Substitutions in a minibinder against the Nostoc linckia head-tail adaptor protein

An exposed tyrosine, with an arginine close by, marks the binding site on the head-tail adaptor protein of Nostoc linckia. The site consists of strands carrying glycines and hydrophobic side chains, bordered by aspartate-rich loops. The binder has 73 residues and meets this surface with two helices.

Target sequence: MGEPFTFQPVNGQAGSKYGIFRDAYTGVDTDGVSIATVEPTIGVRLSDFSQAPRRMDICIIRGVTYRVLRSEPDGDGGSMLYLEKTGVS

Starting binder sequence: NQNRQNRMMIKHYRKWNRTDLKQMKKVRKRLKKAKKQGDKKQQRKLRKLLRRIQKFYAYSERQIRLLQQALQQ

Computed backbone of the complex, before any changes:
Amino acid sequence: MGEPFTFQPVNGQAGSKYGIFRDAYTGVDTDGVSIATVEPTIGVRLSDFSQAPRRMDICIIRGVTYRVLRSEPDGDGGSMLYLEKTGVS
Amino acid sequence: NQNRQNRMMIKHYRKWNRTDLKQMKKVRKRLKKAKKQGDKKQQRKLRKLLRRIQKFYAYSERQIRLLQQALQQ
Repeated sequence: MGEPFTFQPVNGQAGSKYGIFRDAYTGVDTDGVSIATVEPTIGVRLSDFSQAPRRMDICIIRGVTYRVLRSEPDGDGGSMLYLEKTGVS
Repeated sequence: NQNRQNRMMIKHYRKWNRTDLKQMKKVRKRLKKAKKQGDKKQQRKLRKLLRRIQKFYAYSERQIRLLQQALQQ
């Protein structure tokens, strides 16, 4: 079922939603070159939203504010939301 | 429908697993290079990163197995 989070669309009212959150991991070599970079993501059920989440919508997860970078629908009623931390939390 | 939600969740975990496998391949390739260069500091850093990615992968695999068992009911 996932964990609760606050979803704040650019155009609309904020509300409580549920999703499966996976935090980021990053690694760089000794030269500072990125080796492994995975942005945070949250998997959601699209039927829980009156309007599909899209770029610039806000997710507040575990007290941290993220902005949606893009949505990747899975063709089975779900979507993976790729996020970036905004630094406001 | 719970079965539909379980199948959706499996798809999400499988996508994460595919991503983790790709990242592990990159890290292992860099670890091989660090070994050839004798760079012990880089080797330690890469082994830690590899272990972290392996933990993500193992968690996702466990969740998939639990969800698959739920689909059999």

All structures and binding outcomes here are computational estimates, and none has been measured. Each variant is made from the running best, initially the starting binder, and compared with it. Substituted residues belong to the binder, and the partners they contact belong to the target.

1. The binder is altered by K11R/Q42R/L49F, where Lys11 lies against target Asp76, Gln42 against Asp29 and Thr30, and Leu49 over Gly27. Its predicted grip tightens, and this variant becomes the running best. Arg11 forms salt bridges with target Asp74 and Asp76, and Arg42 with Asp29, while Phe49 covers Tyr25, Thr26, Gly27, Ile35 and Ala36. Both charge pairing and a ring lying over glycine could help, but their shares cannot be separated.

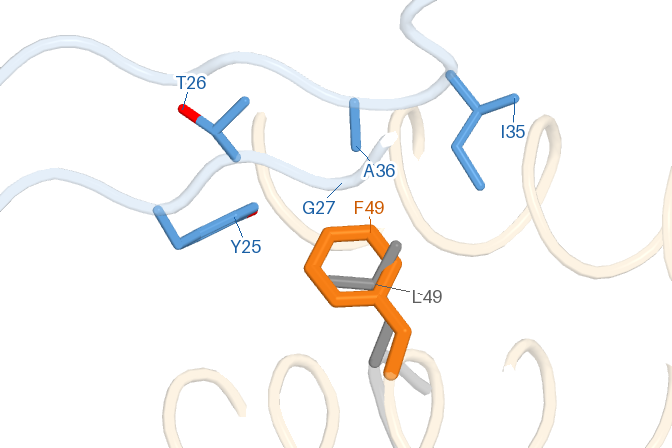
L49F near target Tyr25, Gly27 and Ile35, with the old side chain gray, the new one orange and target residues blue. The close-ups each come from a single predicted structure, whose polar contacts are dashed; only those that persist from model to model count as bonds in the text.

2. K15M/D20I/K45N replaces Lys15, which pairs with target Glu72; Asp20, which pairs with Arg22 and hydrogen-bonds to Tyr25; and Lys45, which grazes Thr30. The substitutions make predicted binding far inferior to that of the running best. No reliable bound arrangement emerges. Removing two salt bridges is a plausible cause.

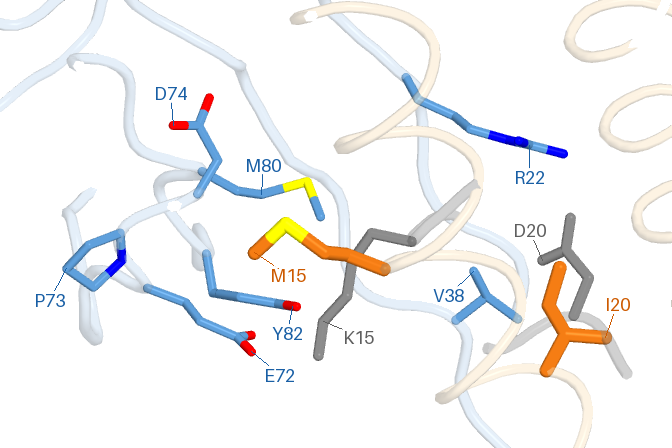
K15M and D20I with target Arg22, Glu72 and Met80.

3. R11Q/D20A/S60Y changes Arg11, the partner of target Asp74 and Asp76; Asp20, the partner of Arg22 and Tyr25; and Ser60, which just reaches Arg22. Following these substitutions, the binder is expected to bind far less tightly. It cannot be placed on the target with confidence. Loss of Asp20 is again a suspect, though it is not isolated.

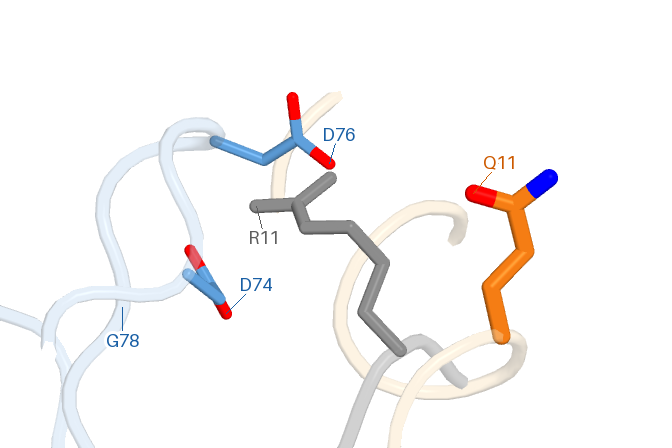
R11Q beside target Asp74, Asp76 and Gly78.

4. M8F/F49Y alters Met8, which rests on target Val44, Arg45 and Gly78, and Phe49, which covers the Gly27 patch. With this pair, the modelled binder may well bind far less avidly. Phe8 adds contacts with target Ile20 and Gly43, but Tyr49 keeps only Gly27 and Ile35, and binder Arg4 ends up near the like-charged target Arg45. The hydroxyl may displace the ring, or the bulk at position 8 may shift the first helix.

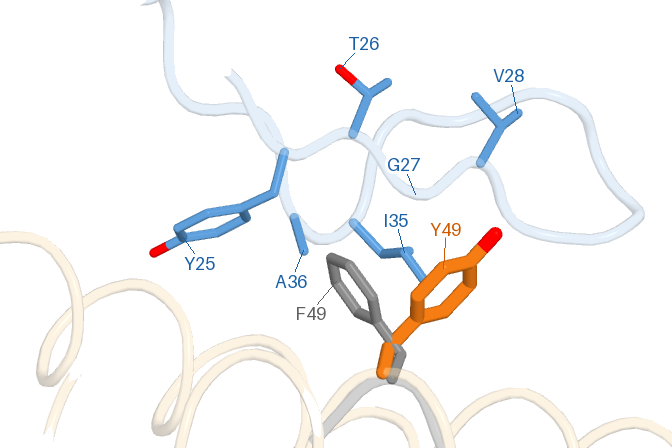
F49Y with target Tyr25, Gly27, Ile35 and Ala36.

5. In Q2F/R4K/W16H, the outgoing Gln2 has no stable partner, Arg4 pairs with target Asp76, and Trp16 lies on Ile20, Arg22 and Met80 while hydrogen-bonding to Thr41. Against the running best, the variant likely loses on predicted binding. Phe2 and Lys4 make no lasting contact, and His16 touches only Arg22. The smaller, polar ring probably leaves hydrophobic surface uncovered, and the lost salt bridge may add to the cost.

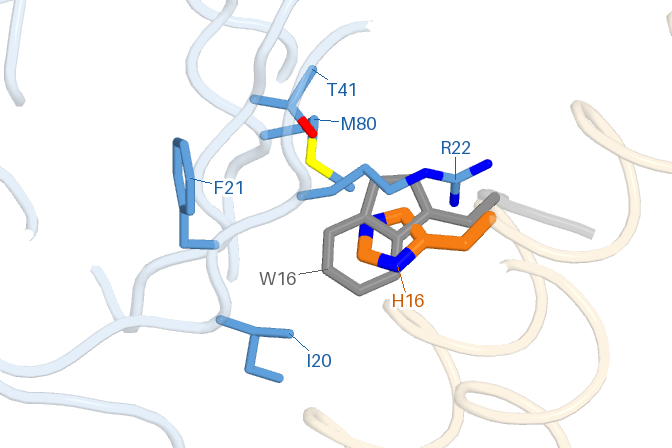
W16H among target Ile20, Arg22, Thr41 and Met80.

6. W16F/F56Y alters Trp16, which sits on target Ile20, Arg22 and Met80, and Phe56, which sits on Arg22 and Tyr25. The computed grip stays about as it was, and the running best is retained. Both new rings keep those partners. Phe16 lacks the hydrogen bond to target Thr41, although a backbone hydrogen bond to Arg22 appears. Hydrophobic coverage seems to matter more here than the Thr41 bond.

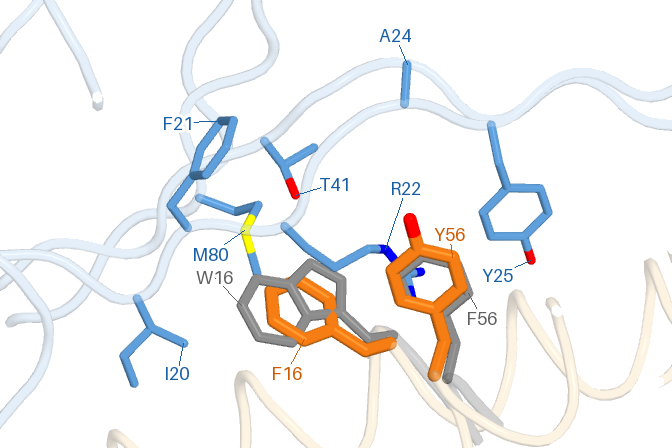
W16F and F56Y with target Ile20, Arg22, Tyr25 and Met80.

7. Q2K/R4Y/D20R replaces the unengaged Gln2, the Arg4 that holds target Asp76, and the Asp20 that holds Arg22 and Tyr25. In predicted binding, the variant is far inferior to the running best. Its position on the target is uncertain. Arg20 would put a positive charge beside target Arg22, so repulsion is a reasonable inference, alongside the loss of Arg4.

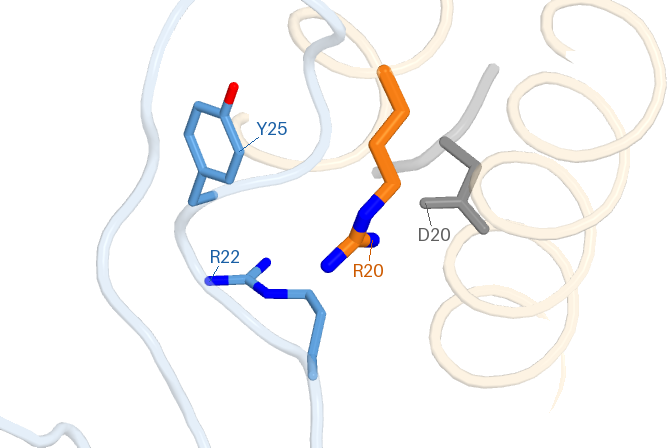
D20R beside target Arg22 and Tyr25.

8. R11K/H12F changes Arg11, paired with target Asp74 and Asp76, and His12, which lies over Gly43, Ser79 and Met80. Following these substitutions, the binder is predicted to bind far more tightly, and it becomes the running best. Phe12 keeps the histidine's partners and adds Val44 and Gly78, while the restored Lys11 pairs only with Asp76. The glycines probably leave room for a nonpolar ring to settle against the strands, although H12F is not tested alone.

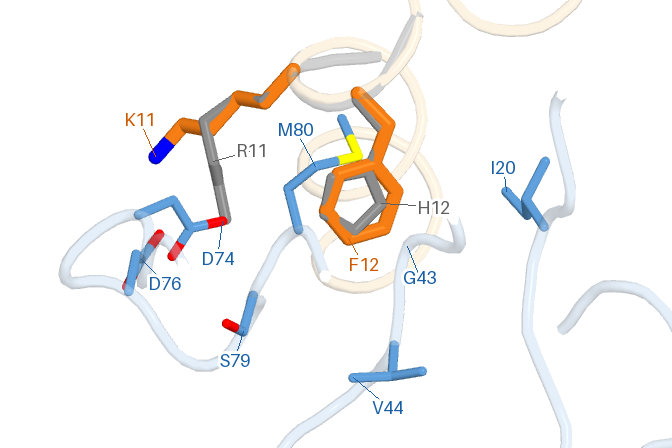
H12F and R11K with target Gly43, Val44, Asp76 and Met80.

9. D20E/F56M alters Asp20 and Phe56, both of which contact target Arg22 and Tyr25. With this pair, the binder is expected to bind far less avidly. Glu20 keeps the salt bridge and hydrogen bond but no longer rests against Tyr25, and Met56 loses Arg22. Keeping the charge is apparently not enough: the longer acid, the missing ring or both may spoil the fit.

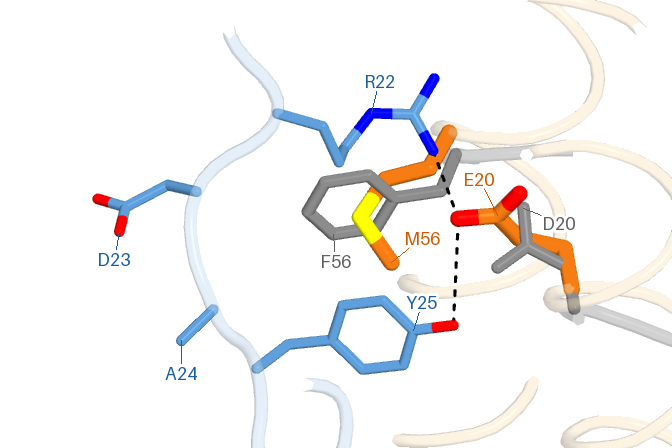
D20E and F56M beside target Arg22 and Tyr25.

10. M8S/F12Y replaces Met8, which lies along target Arg45, Gly77 and Gly78, and Phe12, which covers the Gly43 patch. Against the running best, the variant likely loses on computed binding. Ser8 hydrogen-bonds to target Arg45, Asp74 and Asp76, and Tyr12 to the backbone of Val44 and Ser79, while binder Arg4 loses its salt bridge. The new hydrogen bonds may not repay the lost contacts and the cost of taking polar groups out of water.

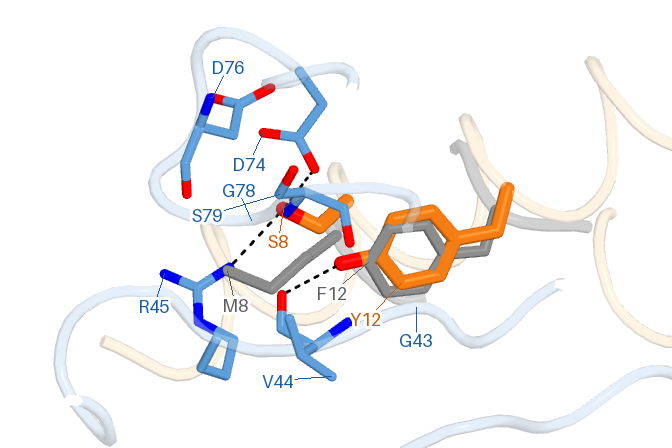
F12Y and M8S with target Val44, Arg45, Asp74 and Ser79.

11. The binder is altered by Q23A/F56Y, where Gln23 touches target Tyr25, Ala36 and Val38, and Phe56 touches Arg22 and Tyr25. Its predicted grip is essentially unchanged, and neither substitution is carried forward. Ala23 reaches only Tyr25, while Tyr56 keeps both partners. The additional contacts of Gln23 appear to contribute little.

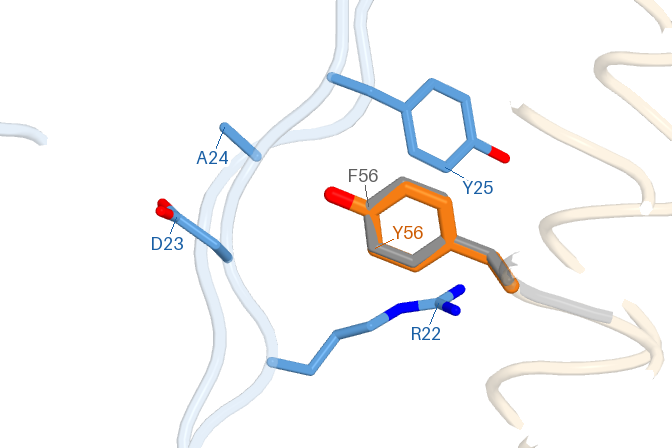
F56Y beside target Arg22 and Tyr25.

12. Q5V/F56Y replaces Gln5, which touches target Met1 and hydrogen-bonds to Arg45, and Phe56, next to Arg22 and Tyr25. The pair leaves modelled binding on par with the running best, which is kept. Val5 retains only Met1, and Tyr56 adds a hydrogen bond to the backbone of target Ala24. Either both hydrogen bonds are minor or their effects cancel.

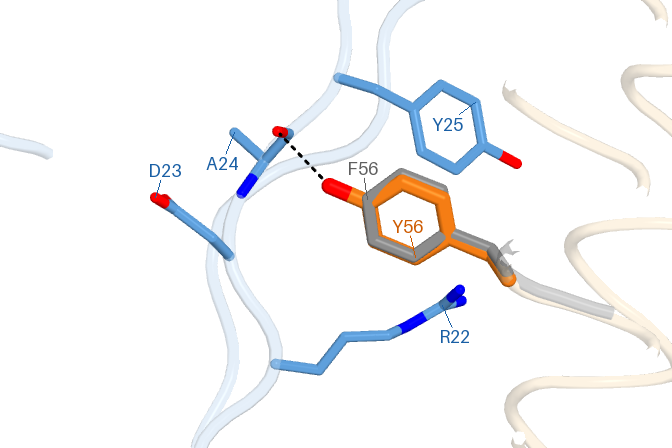
F56Y with target Arg22, Ala24 and Tyr25.

13. W16F/Q23A/F56Y changes Trp16, on target Ile20, Arg22 and Met80, together with Gln23 and Phe56, which both touch Tyr25. Following these substitutions, the binder is expected to bind about as tightly as the running best, which stays in place. Phe16 and Tyr56 preserve the ring contacts, although position 16 loses its hydrogen bonds and Ala23 touches only Tyr25. The aromatic packing probably sustains the interface.

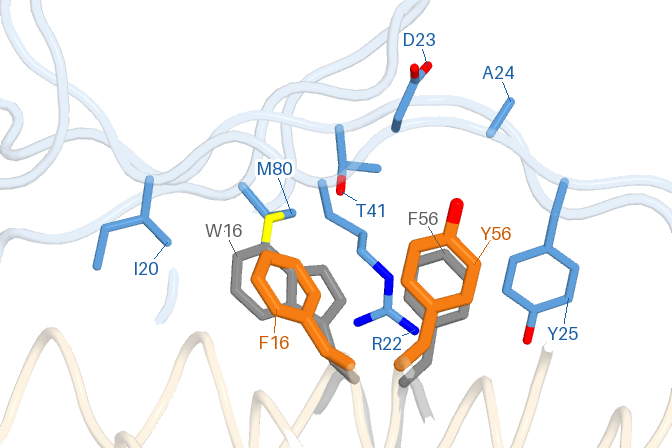
W16F and F56Y among target Ile20, Arg22, Tyr25 and Met80.

14. W16F/K45R replaces Trp16, hydrogen-bonded to target Arg22 and Thr41, and Lys45, hydrogen-bonded to the backbone of Val28. With this pair, the modelled binder may well bind much as before, and the variant is not adopted. Phe16 still covers Ile20, Arg22 and Met80, while Arg45 only brushes Val28 and Thr30. All three hydrogen bonds seem dispensable.

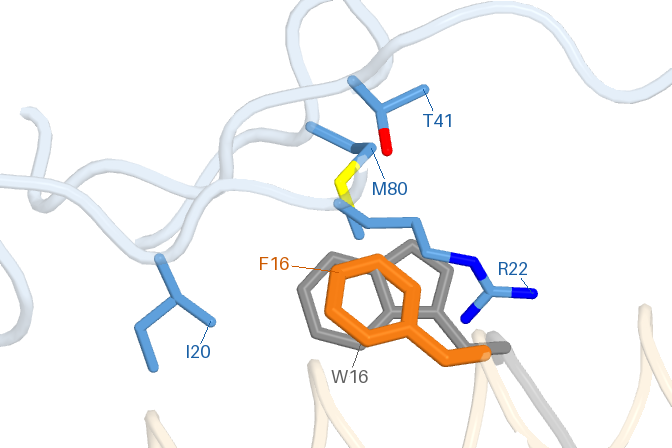
W16F with target Ile20, Arg22, Thr41 and Met80.

15. F12L/F49I exchanges the rings over target Gly43 and Gly27 for branched aliphatic side chains. Against the running best, the variant likely loses on predicted binding. Leu12 touches Ile20, Gly43 and Met80 but gives up Val44, Gly78 and Ser79, and Ile49 touches only Gly27. Hydrophobicity alone seems insufficient at one or both positions, where a flat ring covers more of the strands.

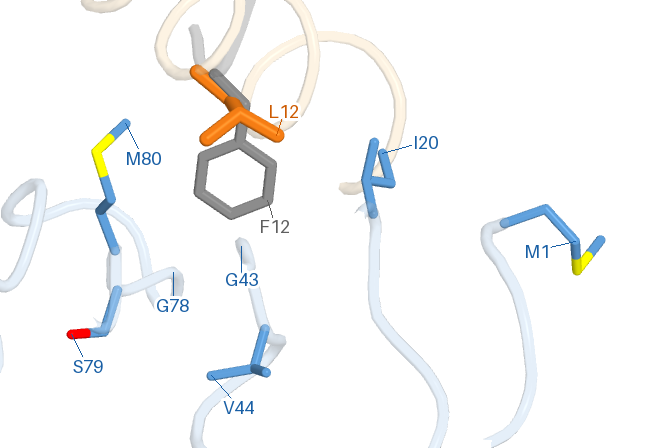
F12L among target Ile20, Gly43, Val44 and Met80.

16. R4S/L46Q/F56E replaces Arg4, paired with target Asp76; Leu46, in marginal contact with Ile35; and Phe56, against Arg22 and Tyr25. The substitutions make computed binding inferior to that of the running best. Ser4 has no stable partner, Gln46 remains peripheral, and Glu56 touches Tyr25 without pairing with Arg22. The loss of the Arg4 salt bridge, the ring at position 56 or both probably accounts for the decline.

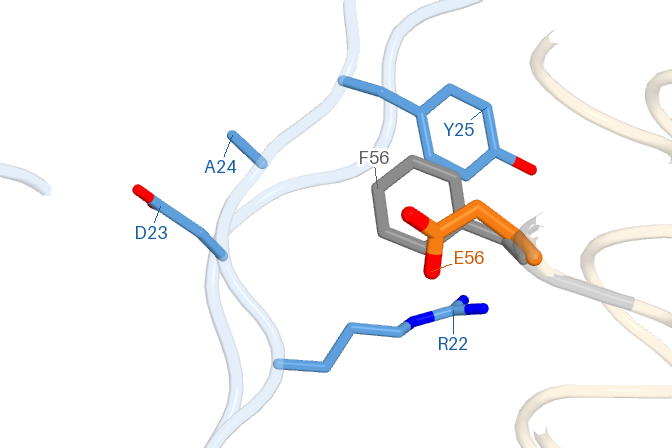
F56E beside target Arg22, Asp23 and Tyr25.

The best design overall is variant 8, which is predicted to bind far better than the starting binder, with a confidently modelled interface. It differs from the start by H12F/Q42R/L49F, position 11 having returned to lysine.

Final binder sequence: NQNRQNRMMIKFYRKWNRTDLKQMKKVRKRLKKAKKQGDKKRQRKLRKFLRRIQKFYAYSERQIRLLQQALQQ

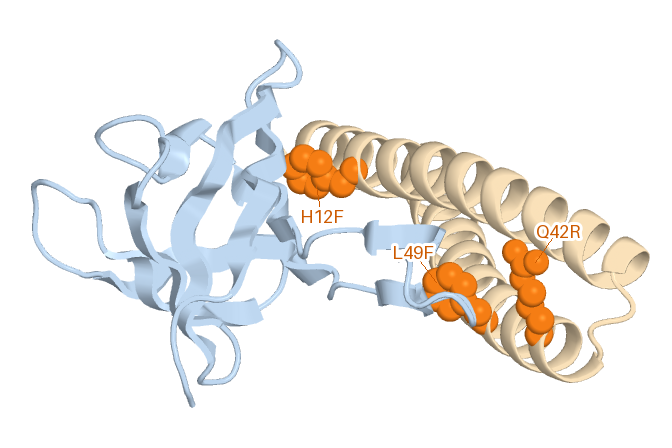
The final complex, with the target pale blue, the binder pale orange and the side chains that differ from the start as orange spheres.

The predictions favor a binder that lays aromatic rings along the target's strands. Binder Phe12 covers the patch around target Gly43 and Gly78, and binder Phe49 the patch around Gly27. Variants with tyrosine or a branched aliphatic residue at these positions fare worse, although each also carries a second substitution. Binder position 16 accepts tryptophan or phenylalanine against target Ile20, Arg22 and Met80, and position 56 accepts phenylalanine or tyrosine against Arg22 and Tyr25.

Around these rings, the predictions favor matched charges. Binder Asp20 engages target Arg22 and Tyr25, and every variant that replaces it, even with glutamate, fares far worse, though none changes it alone. Binder Arg4 and Lys11 meet target Asp76, Lys15 meets Glu72, and Arg30 and Arg42 meet Asp29. A flexible, nonpolar methionine appears to suit binder position 8, while positions 5, 23 and 45 tolerate the substitutions tried. The changes to avoid, on these predictions, are replacing the short acid at position 20, removing the basic residues that face the target's acids, and trading ring coverage for smaller side chains or buried hydroxyls.